A lysine projects from a short loop between two helices of the target, an RXLR effector family protein from Phytophthora infestans. That loop and the nearby helices form the site occupied here by a 118-residue nanobody. All structures and binding outcomes described below come from computation rather than measurement.

The target sequence is: MLAWESYLSVFNKAHRGKETTLIETLTNQFTTLGTVKLLQEGRKSAPTKKIAEELQLAQFARWYYVGKSEEDLVAMLKLPKHSWREYPNAAVIHAYNKFYNAAE

The starting nanobody is: QVQLVETGGGLVQPGGSLKLSCAASGSNFGGFAMGWYRQAPGKQRELVATMNYLGESESEDSVKGRFTISRDNAKNTVYLQMNSLKPEDTAVYYCNARNARRRRKSYWGQGTQVTVSS

This is the structural model for those sequences.
């Protein structure tokens, strides 16, 4: 399982319709931060974009369901408290904020 | 205004258990999501567990299966049950409250020290 694209494609076929369970499995395999990076990379590639977006939405839904705040995400992603907006992983936090506003 | 006071910290041996309490005062508790954070010397503050205002919760990867967050809305209190404690759990533990409608506004307690050593 060398390329993340291959992994997501095979894993999705084996776990179709179980995206919330798949997010839990990915987090156990790669950690929360590793999973965030995997999904961000997957969104950049045409073969994996759709599944990466679906999995990211499942991840956001779980975070919303358990009450994760913006501060929580900054801490989870190991970003600096006062300058996190300057980092590439800030894009995930901005996306979650957008998800959160739409879910209200 | 919400004021948070953590209690229940102390010295405990590896493998032991401890229950932290966070009492809220000064405002309606029922609309808040709650979190526990910890900070070891020389390290960044890290998230430990979260709970929404309805009681749905999650413990973070480093403590999953060992730490459980719970709440008692009648007492305006949130708890952190800590089992199978390890030396790496040594830290100051902080309670955090945030209003679901005002995502950027949060309140912090002053913290309680937990020390796990033989």
């Amino acid at each position: 399982m060398l390329a993340w694209e291959s992994y997501l494609s095979v894993f999705n076929k084996a776990h179709r319709g179980k995206e919330t369970t798949l997010i839990e499995t990915l987090t156990n395999q790669f950690t929360t931060l590793g999973t965030v990076k995997l999904l961000q990379e997957g969104r950049k590639s045409a073969p994996t974009k759709k599944i990466a977006e679906e999995l990211q939405l499942a991840q956001f839904a779980r975070w919303y369901y358990v009450g994760k705040s913006e501060e929580d995400l900054v801490a989870m992603l190991k970003l600096p408290k006062h300058s996190w907006r300057e980092y590439p992983n800030a894009a995930v936090i901005h996306a979650y904020n957008k998800f959160y506003n739409a879910a209200e | 205004q919400v004021q948070l006071v953590e209690t229940g910290g102390g010295l405990v041996q590896p493998g032991g258990s401890l229950k932290l309490s966070c009492a809220a005062s000064g405002s309606n508790f029922g609309g808040f999501a709650m979190g526990w954070y910890r900070q070891a010397p020389g390290k960044q503050r890290e998230l430990v567990a979260t709970m929404n205002y309805l009681g749905e919760s999650e413990s973070e990867d480093s403590v999953k299966g060992r730490f459980t967050i719970s709440r008692d809305n009648a007492k305006n209190t949130v708890y952190l049950q800590m089992n199978s404690l390890k030396p790496e759990d040594t830290a100051v533990y902080y309670c955090n409250a945030r209003n679901a409608r005002r995502r950027r506004k949060s309140y912090w307690g002053q913290g309680t020290q937990v020390t796990v050593s033989s």

Numbering runs sequentially along each chain rather than by an antibody convention. The loop lysine is target K68. Every swap is in the binder, and each variant is built on and compared with the reference, the best design so far, initially the starting nanobody.

In E58I+R103N, CDR2 gives up a glutamate that forms salt bridges with target R62 and K68, and CDR3 an arginine that hydrogen-bonds to target N97 and N101 and lies against Y100. In complex with the target, the variant is predicted to lose much of its affinity. I58 rests on target R62 and V66 but cannot pair with a charge, while N103 finds no lasting partner. Either loss could be responsible.

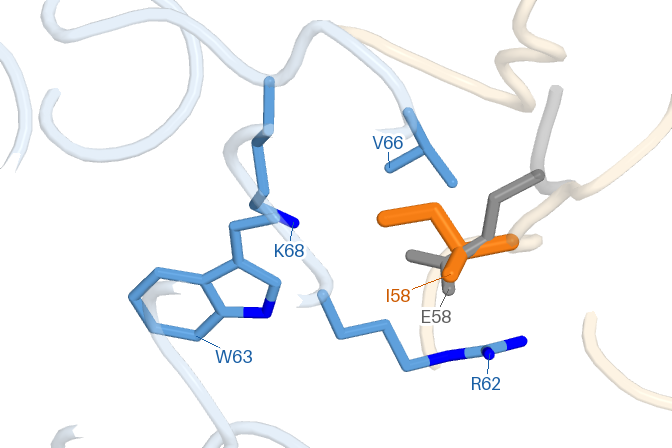
E58I is shown with target R62, W63, V66 and K68, the old side chain in gray, the new one in orange and the target's residues in blue. Only one of the repeated predictions is pictured each time, with dashes for its possible hydrogen bonds; only those that persist from model to model count as bonds in the text.

S57R+R98K changes a CDR2 serine whose backbone hydrogen-bonds to target R62, and a CDR3 arginine that bonds to the target's G67 backbone and pairs with its D72. The variant shows greatly reduced predicted binding. No reliable pose emerges, though an arginine at 57 might be repelled by target R62.

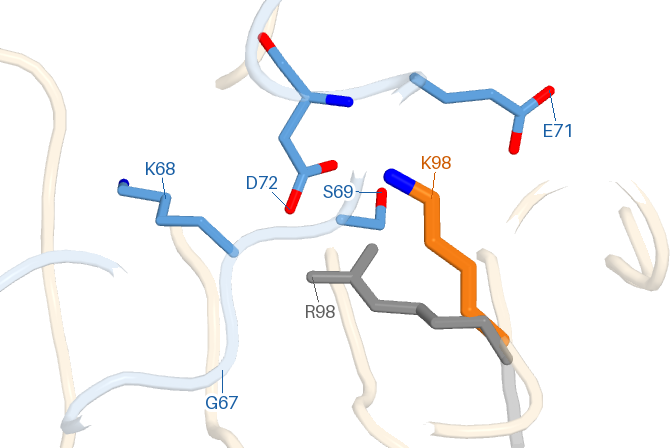
R98K is laid onto the earlier design's pose, near target G67, K68, S69 and D72.

N52R+S57G replaces the same serine and a CDR2 asparagine that hydrogen-bonds to the backbone of target Y65 and V66. The computed verdict is much weaker binding. The binder cannot be placed with confidence. Arginine may be too long for a position so near the target's main chain, and glycine may loosen the loop.

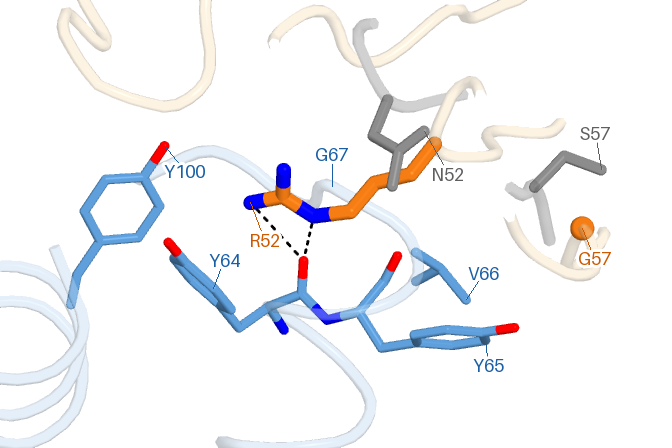
N52R+S57G is shown beside target Y64, Y65, V66 and G67.

S57E+S106N pairs another swap of the serine facing target R62 with one of CDR3 S106, which hydrogen-bonds to target E71. Predicted affinity declines steeply. With no dependable pose, contacts cannot explain why, but offering an acid near target R62 is evidently not enough in this pairing.

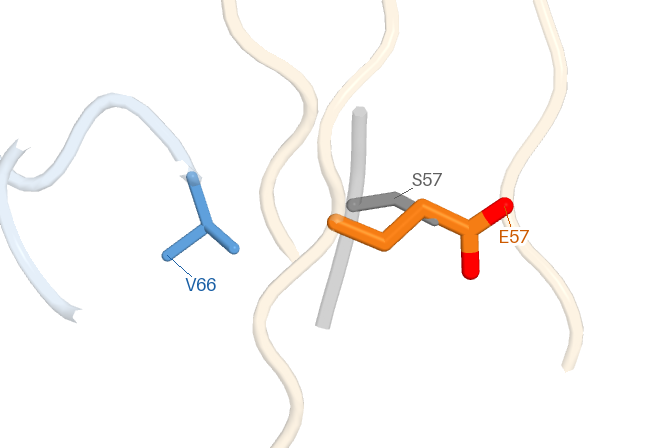
S57E is laid onto the earlier design's pose, beside target V66.

A33I+L54D alters a CDR1 alanine that only grazes target G67 and a CDR2 leucine with no persistent contact. The pair is predicted to enhance affinity and becomes the reference. I33 packs against target G67, where the absence of a side chain plausibly leaves room for a larger neighbor, and D54 hydrogen-bonds to target Y65. The pose also shifts: binder E56 gains a salt bridge with target R62, while framework Y37 loses its bonds to the target's backbone. Neither swap can be credited alone.

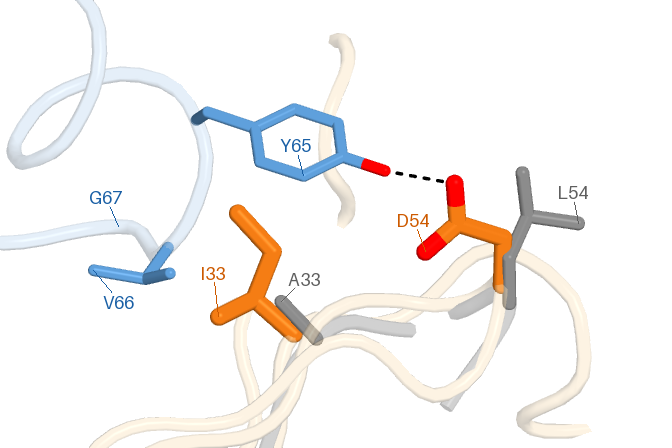
A33I+L54D is shown with target Y65, V66 and G67, the old binder laid onto the variant's pose.

R103L+R104Y replaces adjacent CDR3 arginines. R103 now hydrogen-bonds to the backbone of target Y64 and lies against target Y64 and Y100, while R104 forms a salt bridge with target E104. The variant shows far poorer binding in the prediction. Its pose is unresolved, but neither replacement is charged, so CDR3 may have lost its polar anchors.

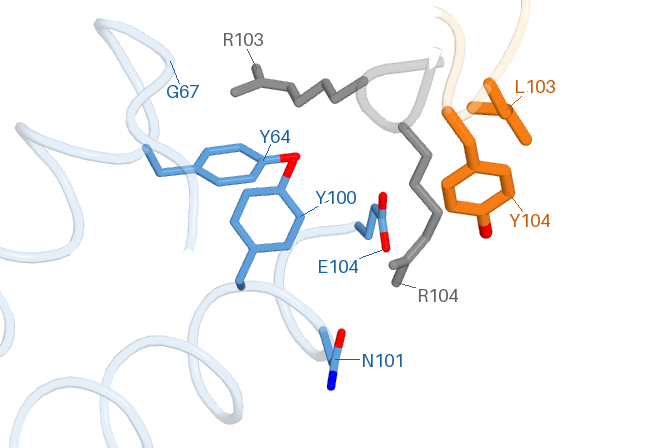
R103L+R104Y is laid onto the earlier design's pose, near target Y64, Y100, N101 and E104.

A100P+R103L combines the same swap of the arginine at target Y64 with a proline for CDR3 A100, which has no stable contact in the reference. The predicted verdict is sharply reduced binding. P100 gains no partner, and L103 still touches target Y64 and Y100 but lacks the bond to the Y64 backbone. Packing alone may be insufficient, although proline could also strain the loop.

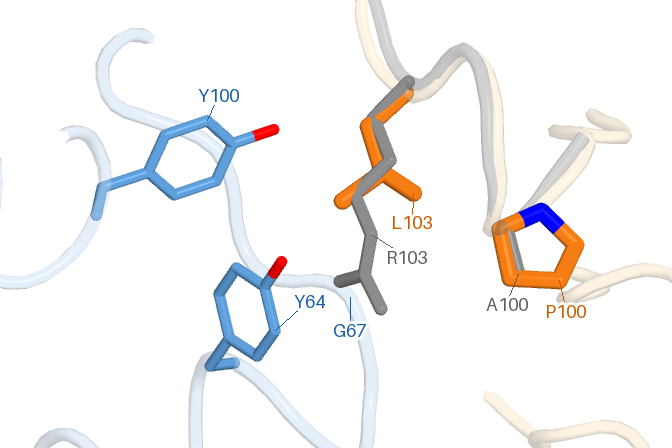
A100P+R103L is shown with target Y64, G67 and Y100.

S57T+R103L adds a methyl group to the serine facing target R62 and again removes the arginine bonded to target Y64. Computed affinity falls a long way. No trustworthy pose is available to explain it, though suspicion gathers on the recurring leucine.

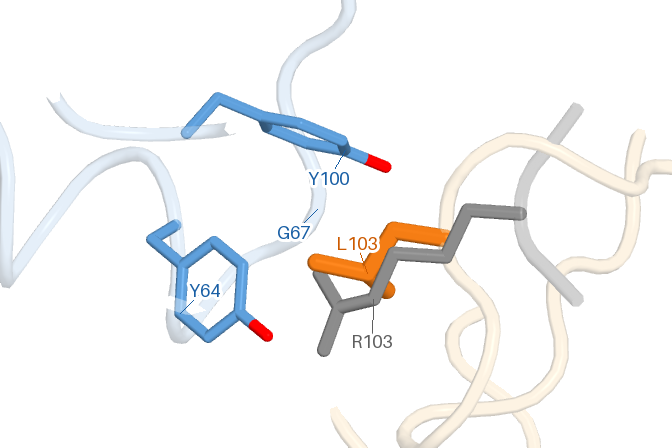
R103L is shown among target Y64, G67 and Y100.

S57T+E58H changes neighboring CDR2 residues, the serine bonded to target R62 and the glutamate paired with target R62 and K68. The change is predicted to be roughly affinity-neutral, and the reference stands. T57 only brushes target R62, and H58 rests on target V66 without salt bridges, while binder D54 gains packing against target Y65. The charge at 58 thus seems dispensable in this setting, and the tolerance of threonine points to R103L as the likelier cause of the previous result.

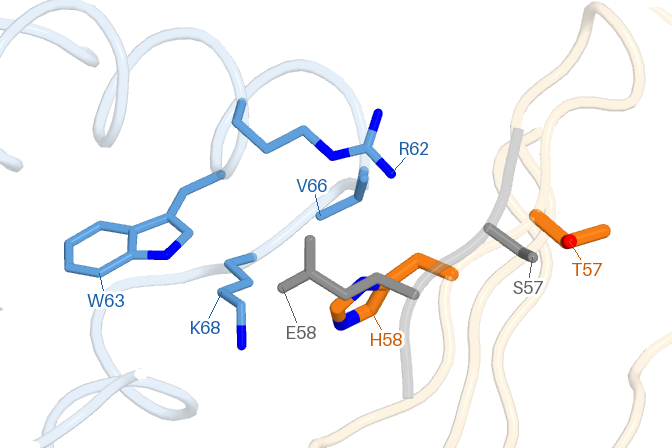
S57T+E58H is shown with target R62, W63, V66 and K68.

R98K+R103L replaces the CDR3 arginines that bond to the target's backbone at G67 and Y64, respectively. The variant shows a large drop in modelled binding. Its placement is uncertain, so the reason rests on chemistry: lysine can still donate a hydrogen bond, whereas a leucine side chain cannot.

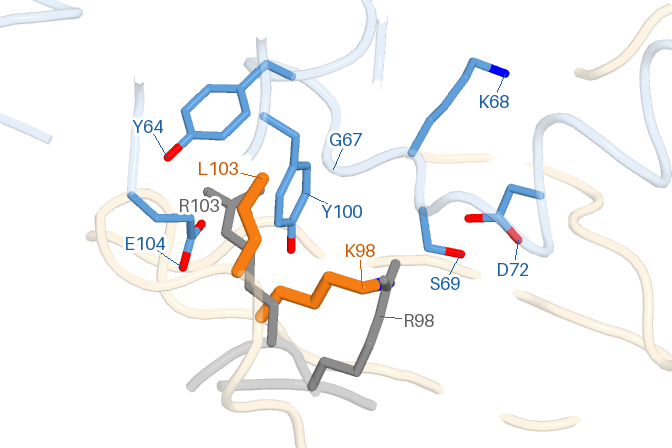
R98K+R103L is shown near target Y64, G67, D72 and Y100.

E56L+R98D removes a CDR2 glutamate that pairs with target R62 and lies against Y65, along with the arginine bonded to target G67. The verdict is much lower predicted affinity. No credible pose results. Aspartate is a plausible culprit, since it cannot donate to a backbone carbonyl and may be repelled by target D72.

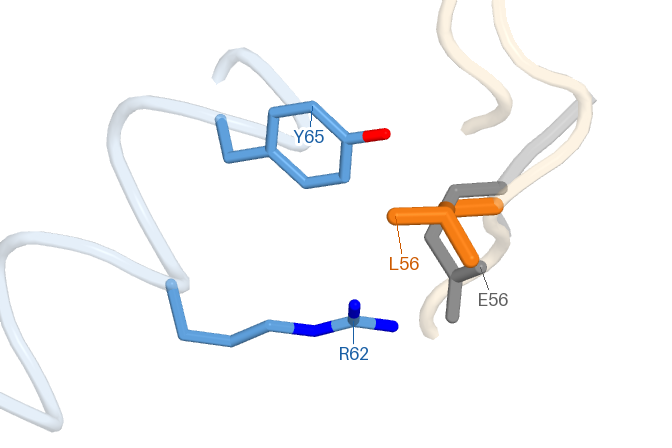
E56L is laid onto the earlier design's pose, beside target R62 and Y65.

S57P+R103K alters the serine whose backbone bonds to target R62 and the arginine that reaches the target's Y64 backbone. Affinity is expected to decline severely, and the pose is undetermined. Proline restricts the main chain, and lysine keeps the charge but lacks arginine's flat, hydrogen-bonding head, so either may be at fault.

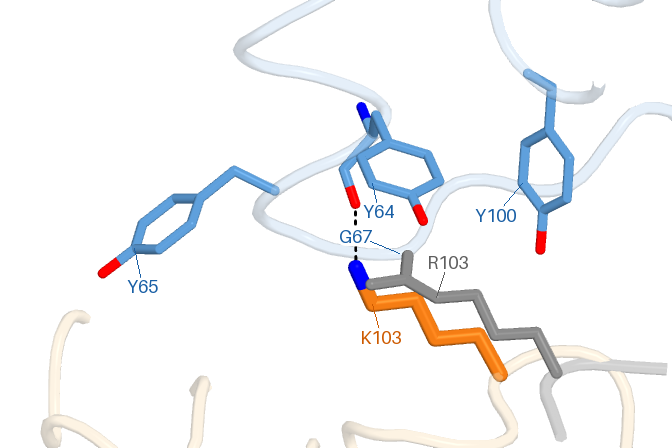
R103K is shown with target Y64, Y65, G67 and Y100.

E58D+R103F shortens the acid paired with target R62 and K68 and puts an aromatic ring in place of the arginine against target Y64 and Y100. The combination is predicted to be strongly affinity-reducing. D58 touches target V66 but forms no salt bridge, and F103 keeps only the contact with target Y100. Since H58 was tolerated without salt bridges, losing target Y64 seems the likelier cause.

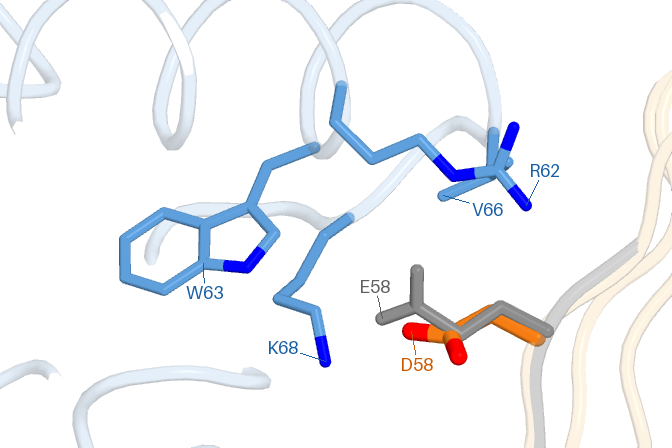
E58D is shown with target R62, W63, V66 and K68.

R98K+R102N changes the arginine bonded to target G67 and another CDR3 arginine with no regular target contact. The variant shows improved predicted binding and is carried forward as the reference. K98 preserves the bond to the target's G67 backbone, and N102 remains unengaged. Binder L47 and T50 gain packing on target K68 and V66, respectively, while R103 slips off target Y100. These small changes do not clearly explain the gain, but they suggest that earlier losses with R98K owed more to its partner swaps.

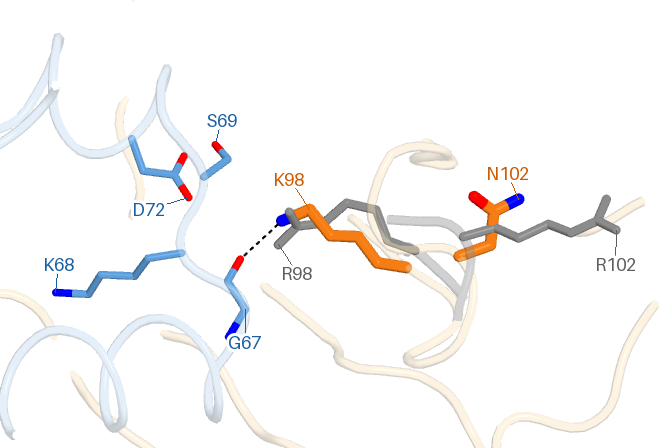
R98K+R102N is shown near target G67, K68, S69 and D72.

A100P+R103L returns on this new reference, where binder A100 still lacks a partner and R103 bonds to and leans on target Y64. The computed verdict is again greatly reduced binding. P100 stays unengaged, while L103 touches target Y64, G67 and Y100 and bonds through its own backbone to the last of these. However, the bond to the target's Y64 backbone is gone, and binder T50 lets go of target V66. Broader contact apparently does not replace these specific bonds.

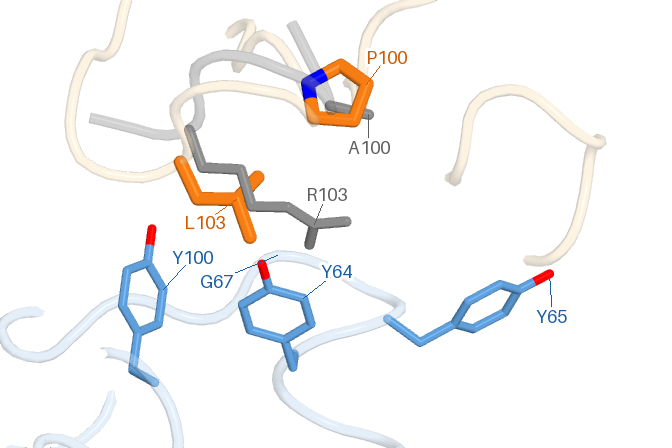
A100P+R103L is shown with target Y64, Y65, G67 and Y100.

E58H+R103L exchanges the glutamate paired with target R62 and K68 and the arginine bonded to target Y64. Predicted affinity drops heavily. H58 rests on target V66, L103 again spreads over target Y64, G67 and Y100 without the Y64 bond, and binder S57 loses its bond to target R62. Histidine was tolerated alongside T57, so the leucine is the stronger suspect.

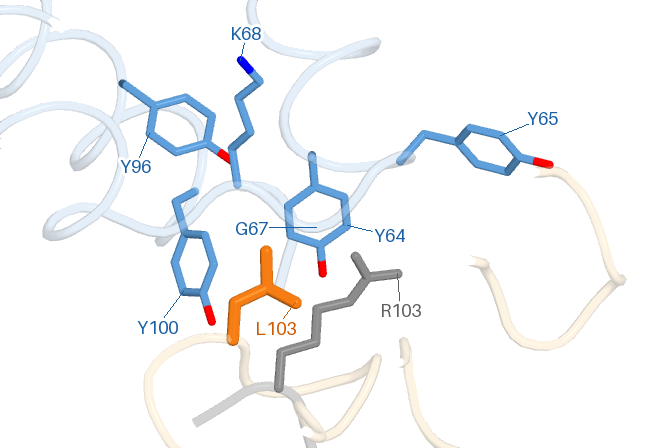
R103L is shown among target Y64, Y65, G67 and Y100.

Y53P+E56V alters a CDR2 tyrosine with no sustained contact and the glutamate that pairs with target R62 and lies against Y65. The change is predicted to enhance affinity, and the variant becomes the reference. V56 gives up the salt bridge but stays against target Y65, and binder D54 now packs on that ring too. P53 makes no steady contact. A nonpolar neighbor may suit the tyrosine, and proline may stiffen the loop, but their contributions cannot be separated.

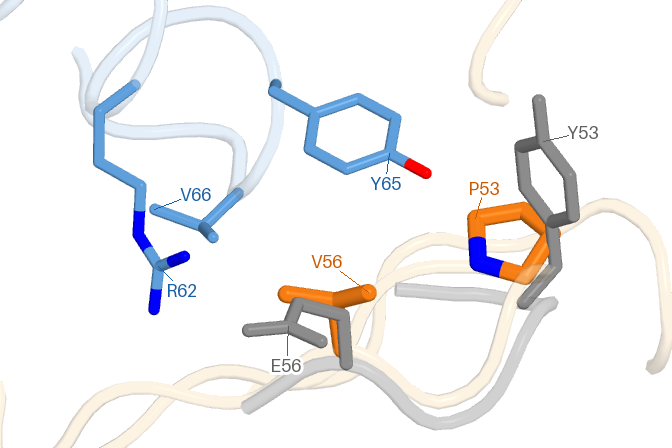
Y53P+E56V is shown with target R62, Y65 and V66.

This design, A33I+Y53P+L54D+E56V+R98K+R102N, is the best overall. It has a confidently modelled interface and is predicted to bind far better than the starting nanobody.

Its sequence is: QVQLVETGGGLVQPGGSLKLSCAASGSNFGGFIMGWYRQAPGKQRELVATMNPDGVSESEDSVKGRFTISRDNAKNTVYLQMNSLKPEDTAVYYCNAKNARNRRKSYWGQGTQVTVSS

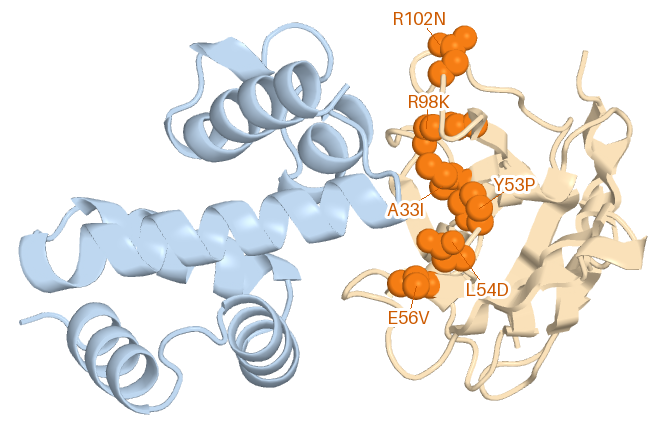
The final complex is shown with the target in pale blue, the binder in pale orange and the side chains that differ from the start as orange spheres.

The predictions favor a binder that hydrogen-bonds to the target's exposed backbone from Y64 to G67, using binder R103, N52, T50 and K98. Arginine at 103 has the strongest support, since every variant replacing it fares far worse, although each carries a second swap. Position 98 appears to need a positively charged donor, either arginine or lysine. Around these bonds, the favored designs place isoleucine at 33 against target G67, and aspartate at 54 and valine at 56 against target Y65, with a small serine or threonine at 57.

Binder E58 and E60 meet the positive patch of target R62 and K68, though the salt bridges from 56 and 58 can each be given up in some settings. Binder R104 pairs with target E104, and framework Y37, L47 and D61 complete the interface at target D72, K68 and T32. The predictions argue chiefly against replacing R103, even with hydrophobic residues that pack more widely. Less firmly, they disfavor an acid at 98, arginine at 52, and charged residues, glycine or proline at 57.